The surface this nanobody covers has two neighbouring parts: an exposed β-strand, where another chain can pair backbone to backbone, and the helices beside it, which offer both hydrophobic and polar side chains. It belongs to a PqqD family protein from an Oscillospiraceae bacterium.

Target sequence: MKLKYNFVMNKVADKTVAVAVGDDLANFGGFIKMNDTGAFIFGLLKKDITKEEIINAVMNEYEGVTKPEAEASVSEFLDQLKQSDVIE

Starting nanobody: QVQLQESGGGLVQPGGSLRLSCAASGLSISYFDLSWYRQAPGKERELVATTEAVTGSTQYADSVKGRFTISRDNAKNTVSLQMNSLKPEDTAVYYCNLLLRISLAEVWYWGQGTQVTVSS

Predicted complex (target, then binder):
């Protein structure tokens, strides 16, 4: 799975904002505002990656996160990004 | 691709009515909070009406309460704004807006806008 569009990401106050760039701006006229965890996962999706690889990356980046917690959080976020036509 | 297309704008006399429509493609609107915003020349964009996905709750700017009605049609993938008793102060470009609140993010989509002009 990966992002459908090319995004640039910028930190704005305590959030990260992603906007489509280049030819994809005409195809994705929205923007995405994320917390730090969302931005971390979103950055991984710039390349083709599996859900399990994302879960492992979250567990390595965030000390003290259990596998069930990471799986639940990652699965919910990815499903919601799919519903919003952001990922393949 | 996600596309939002507003329609139904135009020139109308004071006291008249218009119905704006926003048709979405490339996604289902059923999960989104749906809103209409407007922007008059030289002014900031302001919220006009909103309908929430989860609760079905509607909210309106005080200046339009009792005159405007927002409605969602998930089957047709459209959101509409019925505008009655129009006044010159309602003159603006009207934008439809989709917002999905998700666990770690908010996803925002904007239409290109439709002009509403209320003048004699």
């Amino acid at each position: 799975m990966k992002l459908k569009y090319n995004f640039v990401m910028n930190k704005v106050a305590d959030k990260t904002v992603a906007v489509a760039v280049g030819d994809d701006l005409a195809n994705f006229g929205g923007f995405i505002k994320m917390n730090d965890t969302g931005a971390f996962i979103f950055g991984l999706l710039k390349k083709d990656i599996t859900k399990e690889e994302i879960i492992n990356a979250v567990m390595n980046e965030y000390e003290g996160v259990t596998k069930p917690e990471a799986e639940a959080s990652v699965s919910e976020f990815l499903d919601q990004l799919k519903q919003s036509d952001v990922i393949e | 691709q996600v596309q939002l297309q507003e329609s139904g704008g135009g020139l109308v006399q004071p006291g008249g009515s218009l119905r704006l429509s926003c048709a979405a493609s490339g996604l289902s609107i059923s999960y989104f909070d749906l809103s209409w915003y407007r922007q008059a020349p030289g002014k900031e964009r302001e919220l006009v009406a909103t309908t929430e996905a989860v609760t079905g709750s509607t909210q309106y700017a005080d200046s339009v309460k009792g005159r405007f009605t927002i409605s969602r049609d998930n089957a047709k993938n459209t959101v509409s704004l019925q505008m009655n008793s129009l006044k010159p102060e309602d003159t603006a470009v009207y934008y439809c807006n989709l917002l999905l609140r998700i666990s770690l993010a908010e996803v925002w989509y904007w239409g290109q806008g439709t002009q509403v002009t209320v003048s004699s």

All structures here come from a model, and every effect on binding is computed from those structures rather than measured. Numbering is sequential along each chain, not by an antibody scheme. Each design mutates the template, meaning the best binder so far.

Binder A105, in CDR3, rests against target M34 and F77. Is A105Y harmful or helpful to the complex?

Prediction: Very harmful. The model finds no reliable placement for the binder. A tyrosine ring probably needs more room than exists where the target's strand meets its helices.

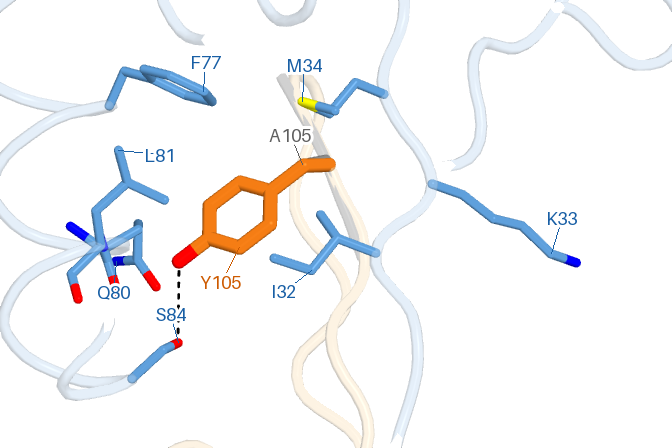
A105Y near target M34 and F77, with the old side chain gray, the new one orange and target residues blue. These views use one predicted model apiece and draw its polar contacts as dashes; the text follows the consensus of the predictions, so the two can differ.

A105M puts a flexible, hydrophobic side chain at the same spot by target M34 and F77. Would this variant bind better or worse than the template?

Prediction: Much worse. The binding pose is again uncertain. Methionine suits these neighbours chemically, so size is the likelier problem.

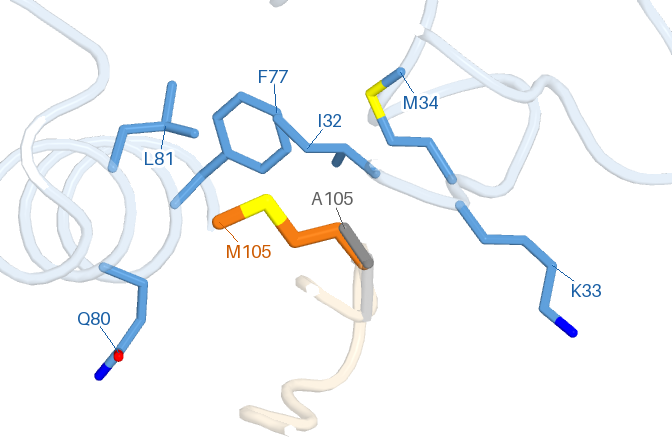
A105M with target M34, F77 and L81.

Binder Y109, at the end of CDR3, lies against target F28 and hydrogen-bonds to the backbone of target S84. Is the Y109I variant a stronger binder?

Prediction: Yes, much stronger. Isoleucine gives up that bond but keeps the F28 contact, and two backbone pairings appear: binder V2 with target N27, and binder W110 with target G29. The smaller, strand-favouring residue may let the chains lie closer. Y109I joins the template.

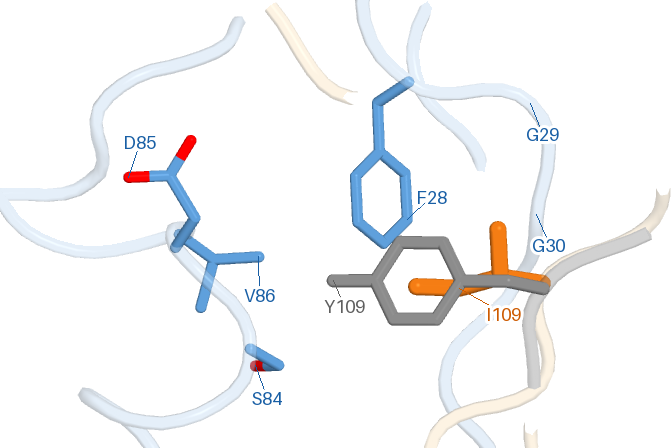
Y109I with target F28, G29 and S84.

In CDR1, binder Y31 leans on target Q83. Does Y31Q harm or help the complex?

Prediction: It harms it. Glutamine only grazes Q83, which suggests that the ring's broad face supplies useful packing.

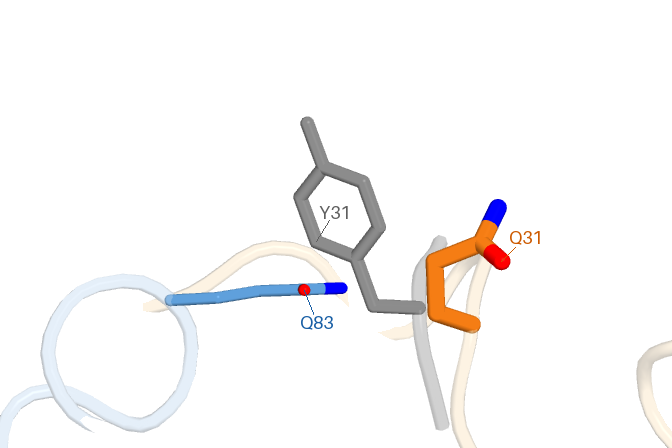
Y31Q beside target Q83.

A105N offers target M34 and F77 a compact amide in place of the binder's methyl group. Would binding be better or worse than with the template?

Prediction: Far worse. No dependable complex emerges. Even asparagine is larger than alanine, and burying its polar end probably adds to the cost.

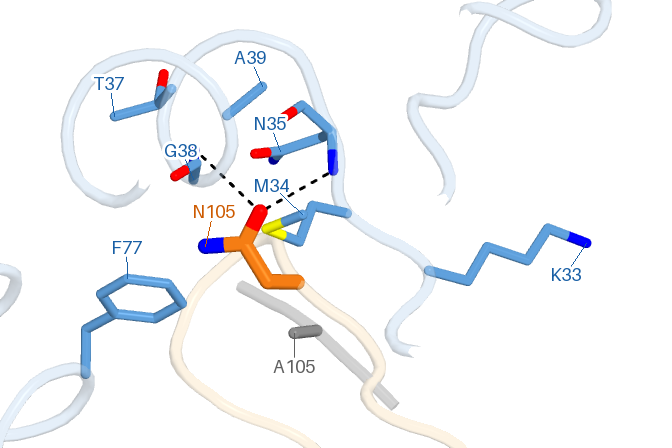
A105N with target M34, N35 and F77.

A105W replaces that same alanine, next to target M34 and F77, with a double aromatic ring. Does it make a stronger binder?

Prediction: No, a far weaker one, with no convincing pose. Aromatic, flexible and polar replacements all fare alike, and their shared feature is being bigger than alanine.

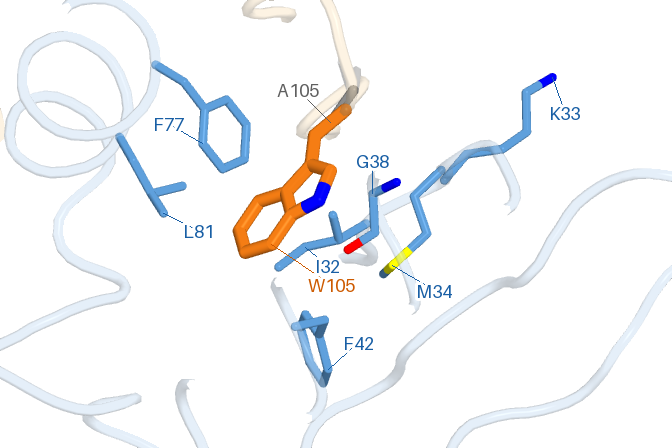
A105W among target I32, M34, F77 and L81.

The next design combines L100H and L104N in CDR3. Binder L100 only brushes target Q80, Q83 and S84, while L104 pairs its backbone with target N35 and contacts N35, T37, G38 and F77. Is the pair harmful or helpful?

Prediction: Helpful. H100 settles against target Q80 and Q83 and hydrogen-bonds to S84. N104 keeps leucine's contacts and adds a hydrogen bond to N35, although binder S103 stops packing against target E76. Polar side chains plausibly suit these polar surroundings, but the credit cannot be divided. Both mutations enter the template.

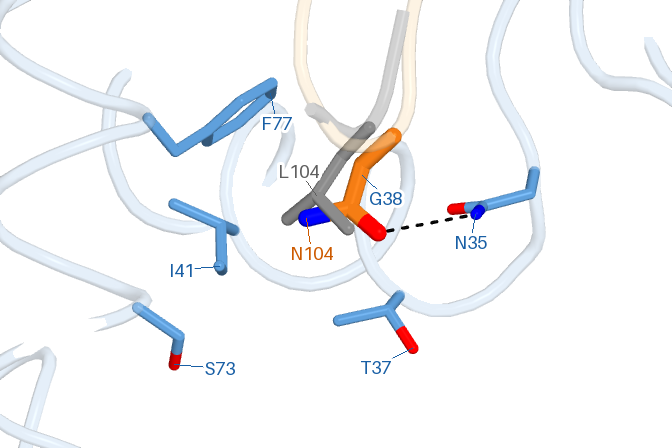
L104N with target N35, T37, G38 and F77.

Binder E106 pairs its backbone with target K33, and in the starting design it also forms a salt bridge there. Would E106I bind better or worse than the template?

Prediction: Worse. The backbone bond survives, and binder W108 now touches K33. An acid may simply be the better neighbour for lysine, but the template shows no salt bridge to lose, so the explanation is tentative.

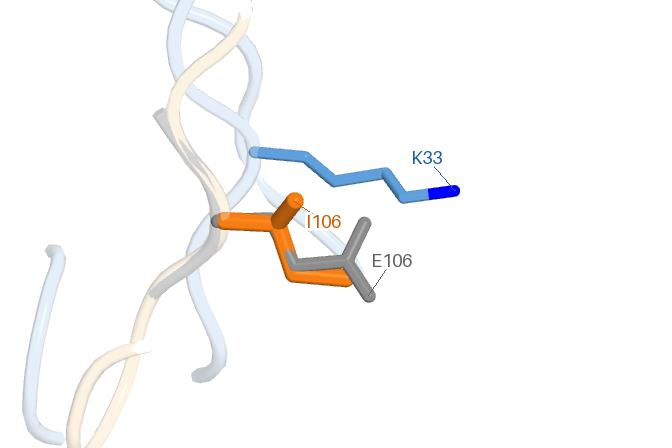
E106I beside target K33.

E106R and V107D come together. Binder E106 has its backbone bond to target K33, and V107 nestles against target I32, S84 and V86. Is this variant a stronger binder?

Prediction: No, it is much weaker, and the model cannot dock it with confidence. Arginine could repel K33, and aspartate would bring charge into a largely hydrophobic site. Either or both may be responsible.

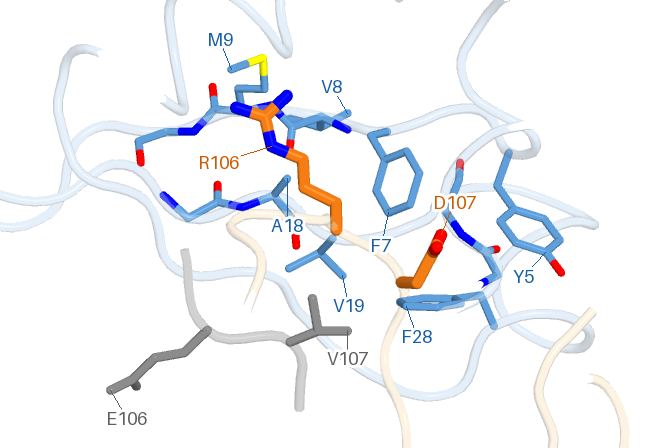
V107D and E106R, laid onto the earlier design's pose, with target residues including F28, D85 and V86.

Binder H100 contacts target Q80 and Q83 and hydrogen-bonds to S84, while E106 pairs with target K33. Is H100I together with E106I harmful or helpful?

Prediction: Severely harmful, leaving no trustworthy pose. E106I alone costs less, so H100I seems to add damage, perhaps because isoleucine's side chain cannot hydrogen-bond to the helix.

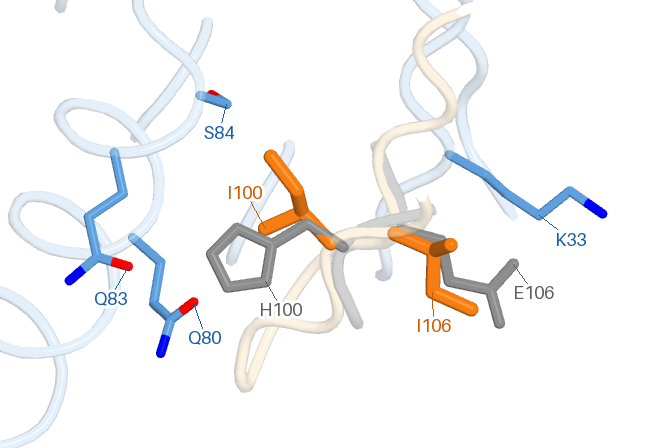
H100I and E106I with target K33, Q80, Q83 and S84.

Binder F32, in CDR1, touches target S84, and V107 fits against target I32, S84 and V86. Would F32L with V107Y bind better or worse than the template?

Prediction: Far worse. The binder has no well-defined position. Tyrosine may overfill valine's space, though the loss of the F32 ring could also contribute.

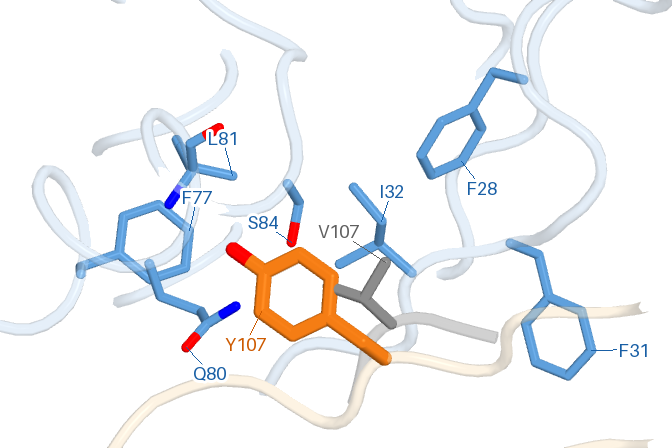
V107Y with target I32, L81 and S84.

Binder I102 lies across target F77, Q80 and L81, and I102G removes its side chain altogether. Is the result a stronger binder?

Prediction: Yes, stronger. Glycine only skims target E76 and Q80, but the surrounding bonds rearrange. Binder H100 trades its S84 bond and Q83 packing for hydrogen bonds to Q80 and Q83, and the backbone of binder S103 switches from Q80 to N35. Glycine's flexibility may let the loop sit more comfortably. I102G is carried forward.

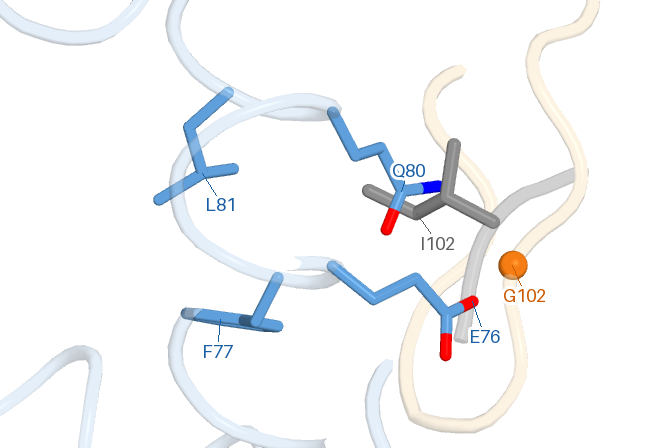
I102G with target E76, F77, Q80 and L81.

Y31F removes the hydroxyl from the binder ring resting on target Q83. Is that harmful or helpful?

Prediction: Neither; roughly neutral. The Q83 contact remains, though binder S103 loses its backbone bond to target N35. Taken with Y31Q, this suggests that the ring matters more than the hydroxyl. The template keeps Y31.

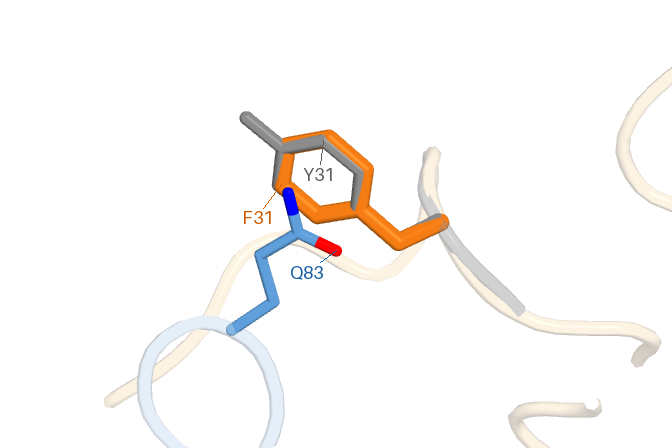
Y31F beside target Q83.

Binder S103 bonds to target N35 and E76 through its backbone, and to E76 through its hydroxyl as well. Would S103G bind better or worse?

Prediction: About the same. Only the N35 bond remains, so the exposed E76 bonds apparently add little. The template is unchanged.

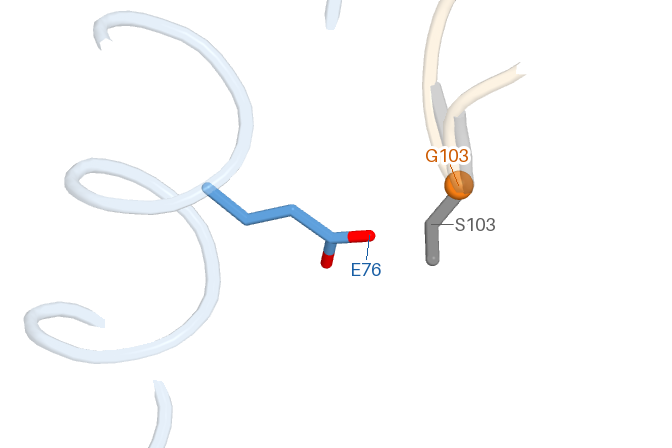
S103G beside target E76.

S103R is paired with W108Y. Binder S103 bonds to target N35 and E76, while W108 both packs against target F31 and pairs with its backbone. Is this variant a stronger binder?

Prediction: No, it binds about as well. R103 keeps only the N35 bond, and Y108 makes the same contacts as tryptophan. Both positions seem tolerant, unless opposing effects cancel. Neither mutation is kept.

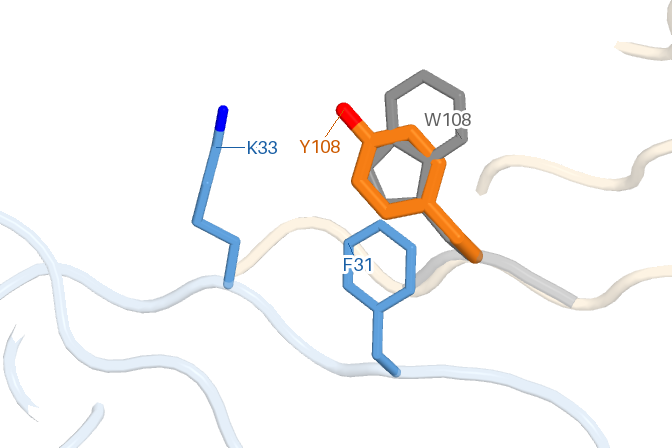
W108Y with target F31 and K33.

Binder G26, in CDR1, hardly reaches target D85. Does G26F harm or help the complex?

Prediction: It makes little difference. Phenylalanine is just as marginal a partner for D85, although binder Q1 gains a hydrogen bond to target N27. The ring probably sits outside the useful interface, and the template keeps glycine.

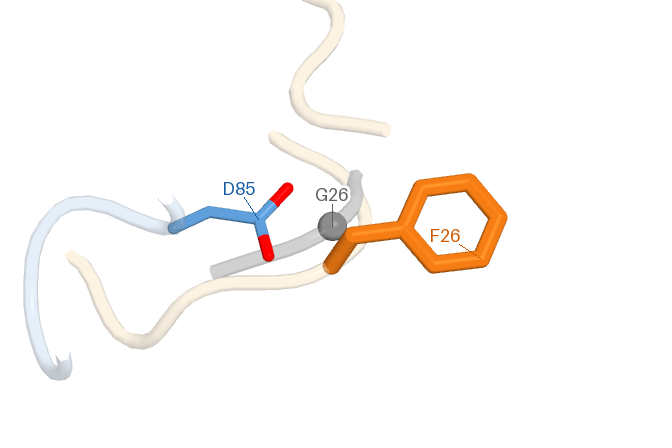
G26F beside target D85.

F32I swaps the binder ring touching target S84 for a branched side chain. Would it bind better or worse than the template?

Prediction: Worse. Isoleucine makes no lasting target contact. Binder L27 loses target S84, binder Y31 loses Q83, and H100 packs against Q83 instead of hydrogen-bonding to it. New contacts from binder Q1 and V2 evidently do not compensate. The ring may help hold CDR1 against the helix.

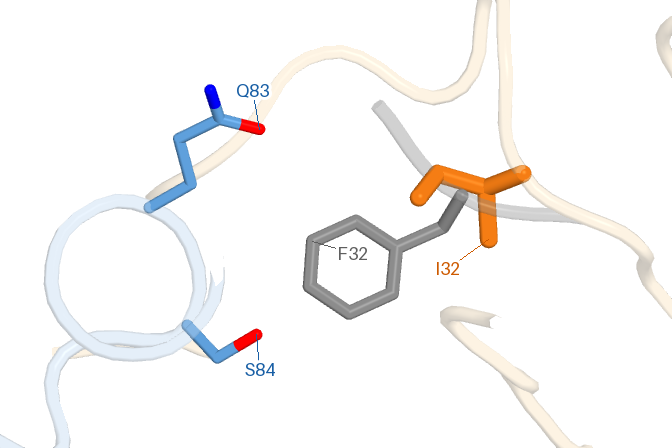
F32I with target Q83 and S84.

The best design overall carries L100H, I102G, L104N and Y109I. Its modelled interface is confident, and it is predicted to bind far better than the starting nanobody.

Final sequence: QVQLQESGGGLVQPGGSLRLSCAASGLSISYFDLSWYRQAPGKERELVATTEAVTGSTQYADSVKGRFTISRDNAKNTVSLQMNSLKPEDTAVYYCNLLHRGSNAEVWIWGQGTQVTVSS

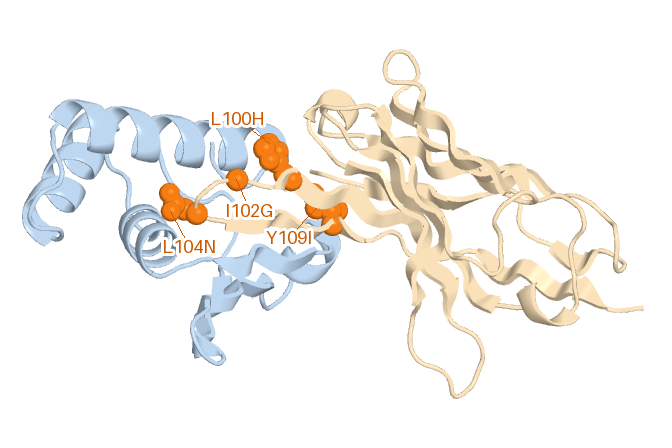
The final complex, with the target pale blue, the binder pale orange and side chains that differ from the start as orange spheres.

For this target, the predictions favor a binder that extends the exposed strand, with binder residues 104, 106, 108 and 110 pairing backbone to backbone with target N35, K33, F31 and G29. Along that stretch, they favor alanine at 105 against target F77, valine at 107 against target I32, an aromatic at 108, and isoleucine over tyrosine at 109 against target F28. Glutamate is preferred at 106, near target K33.

Toward the helices, they favor hydrogen-bonding side chains at binder 100 and 104, selected as a pair, with glycine at 102 and aromatic rings at 31 and 32 facing target Q83 and S84. Binder positions 26 and 103 appear forgiving. Above all, avoid enlarging binder residue 105, and be wary of charge or bulk at 107, although those changes appear only alongside other mutations.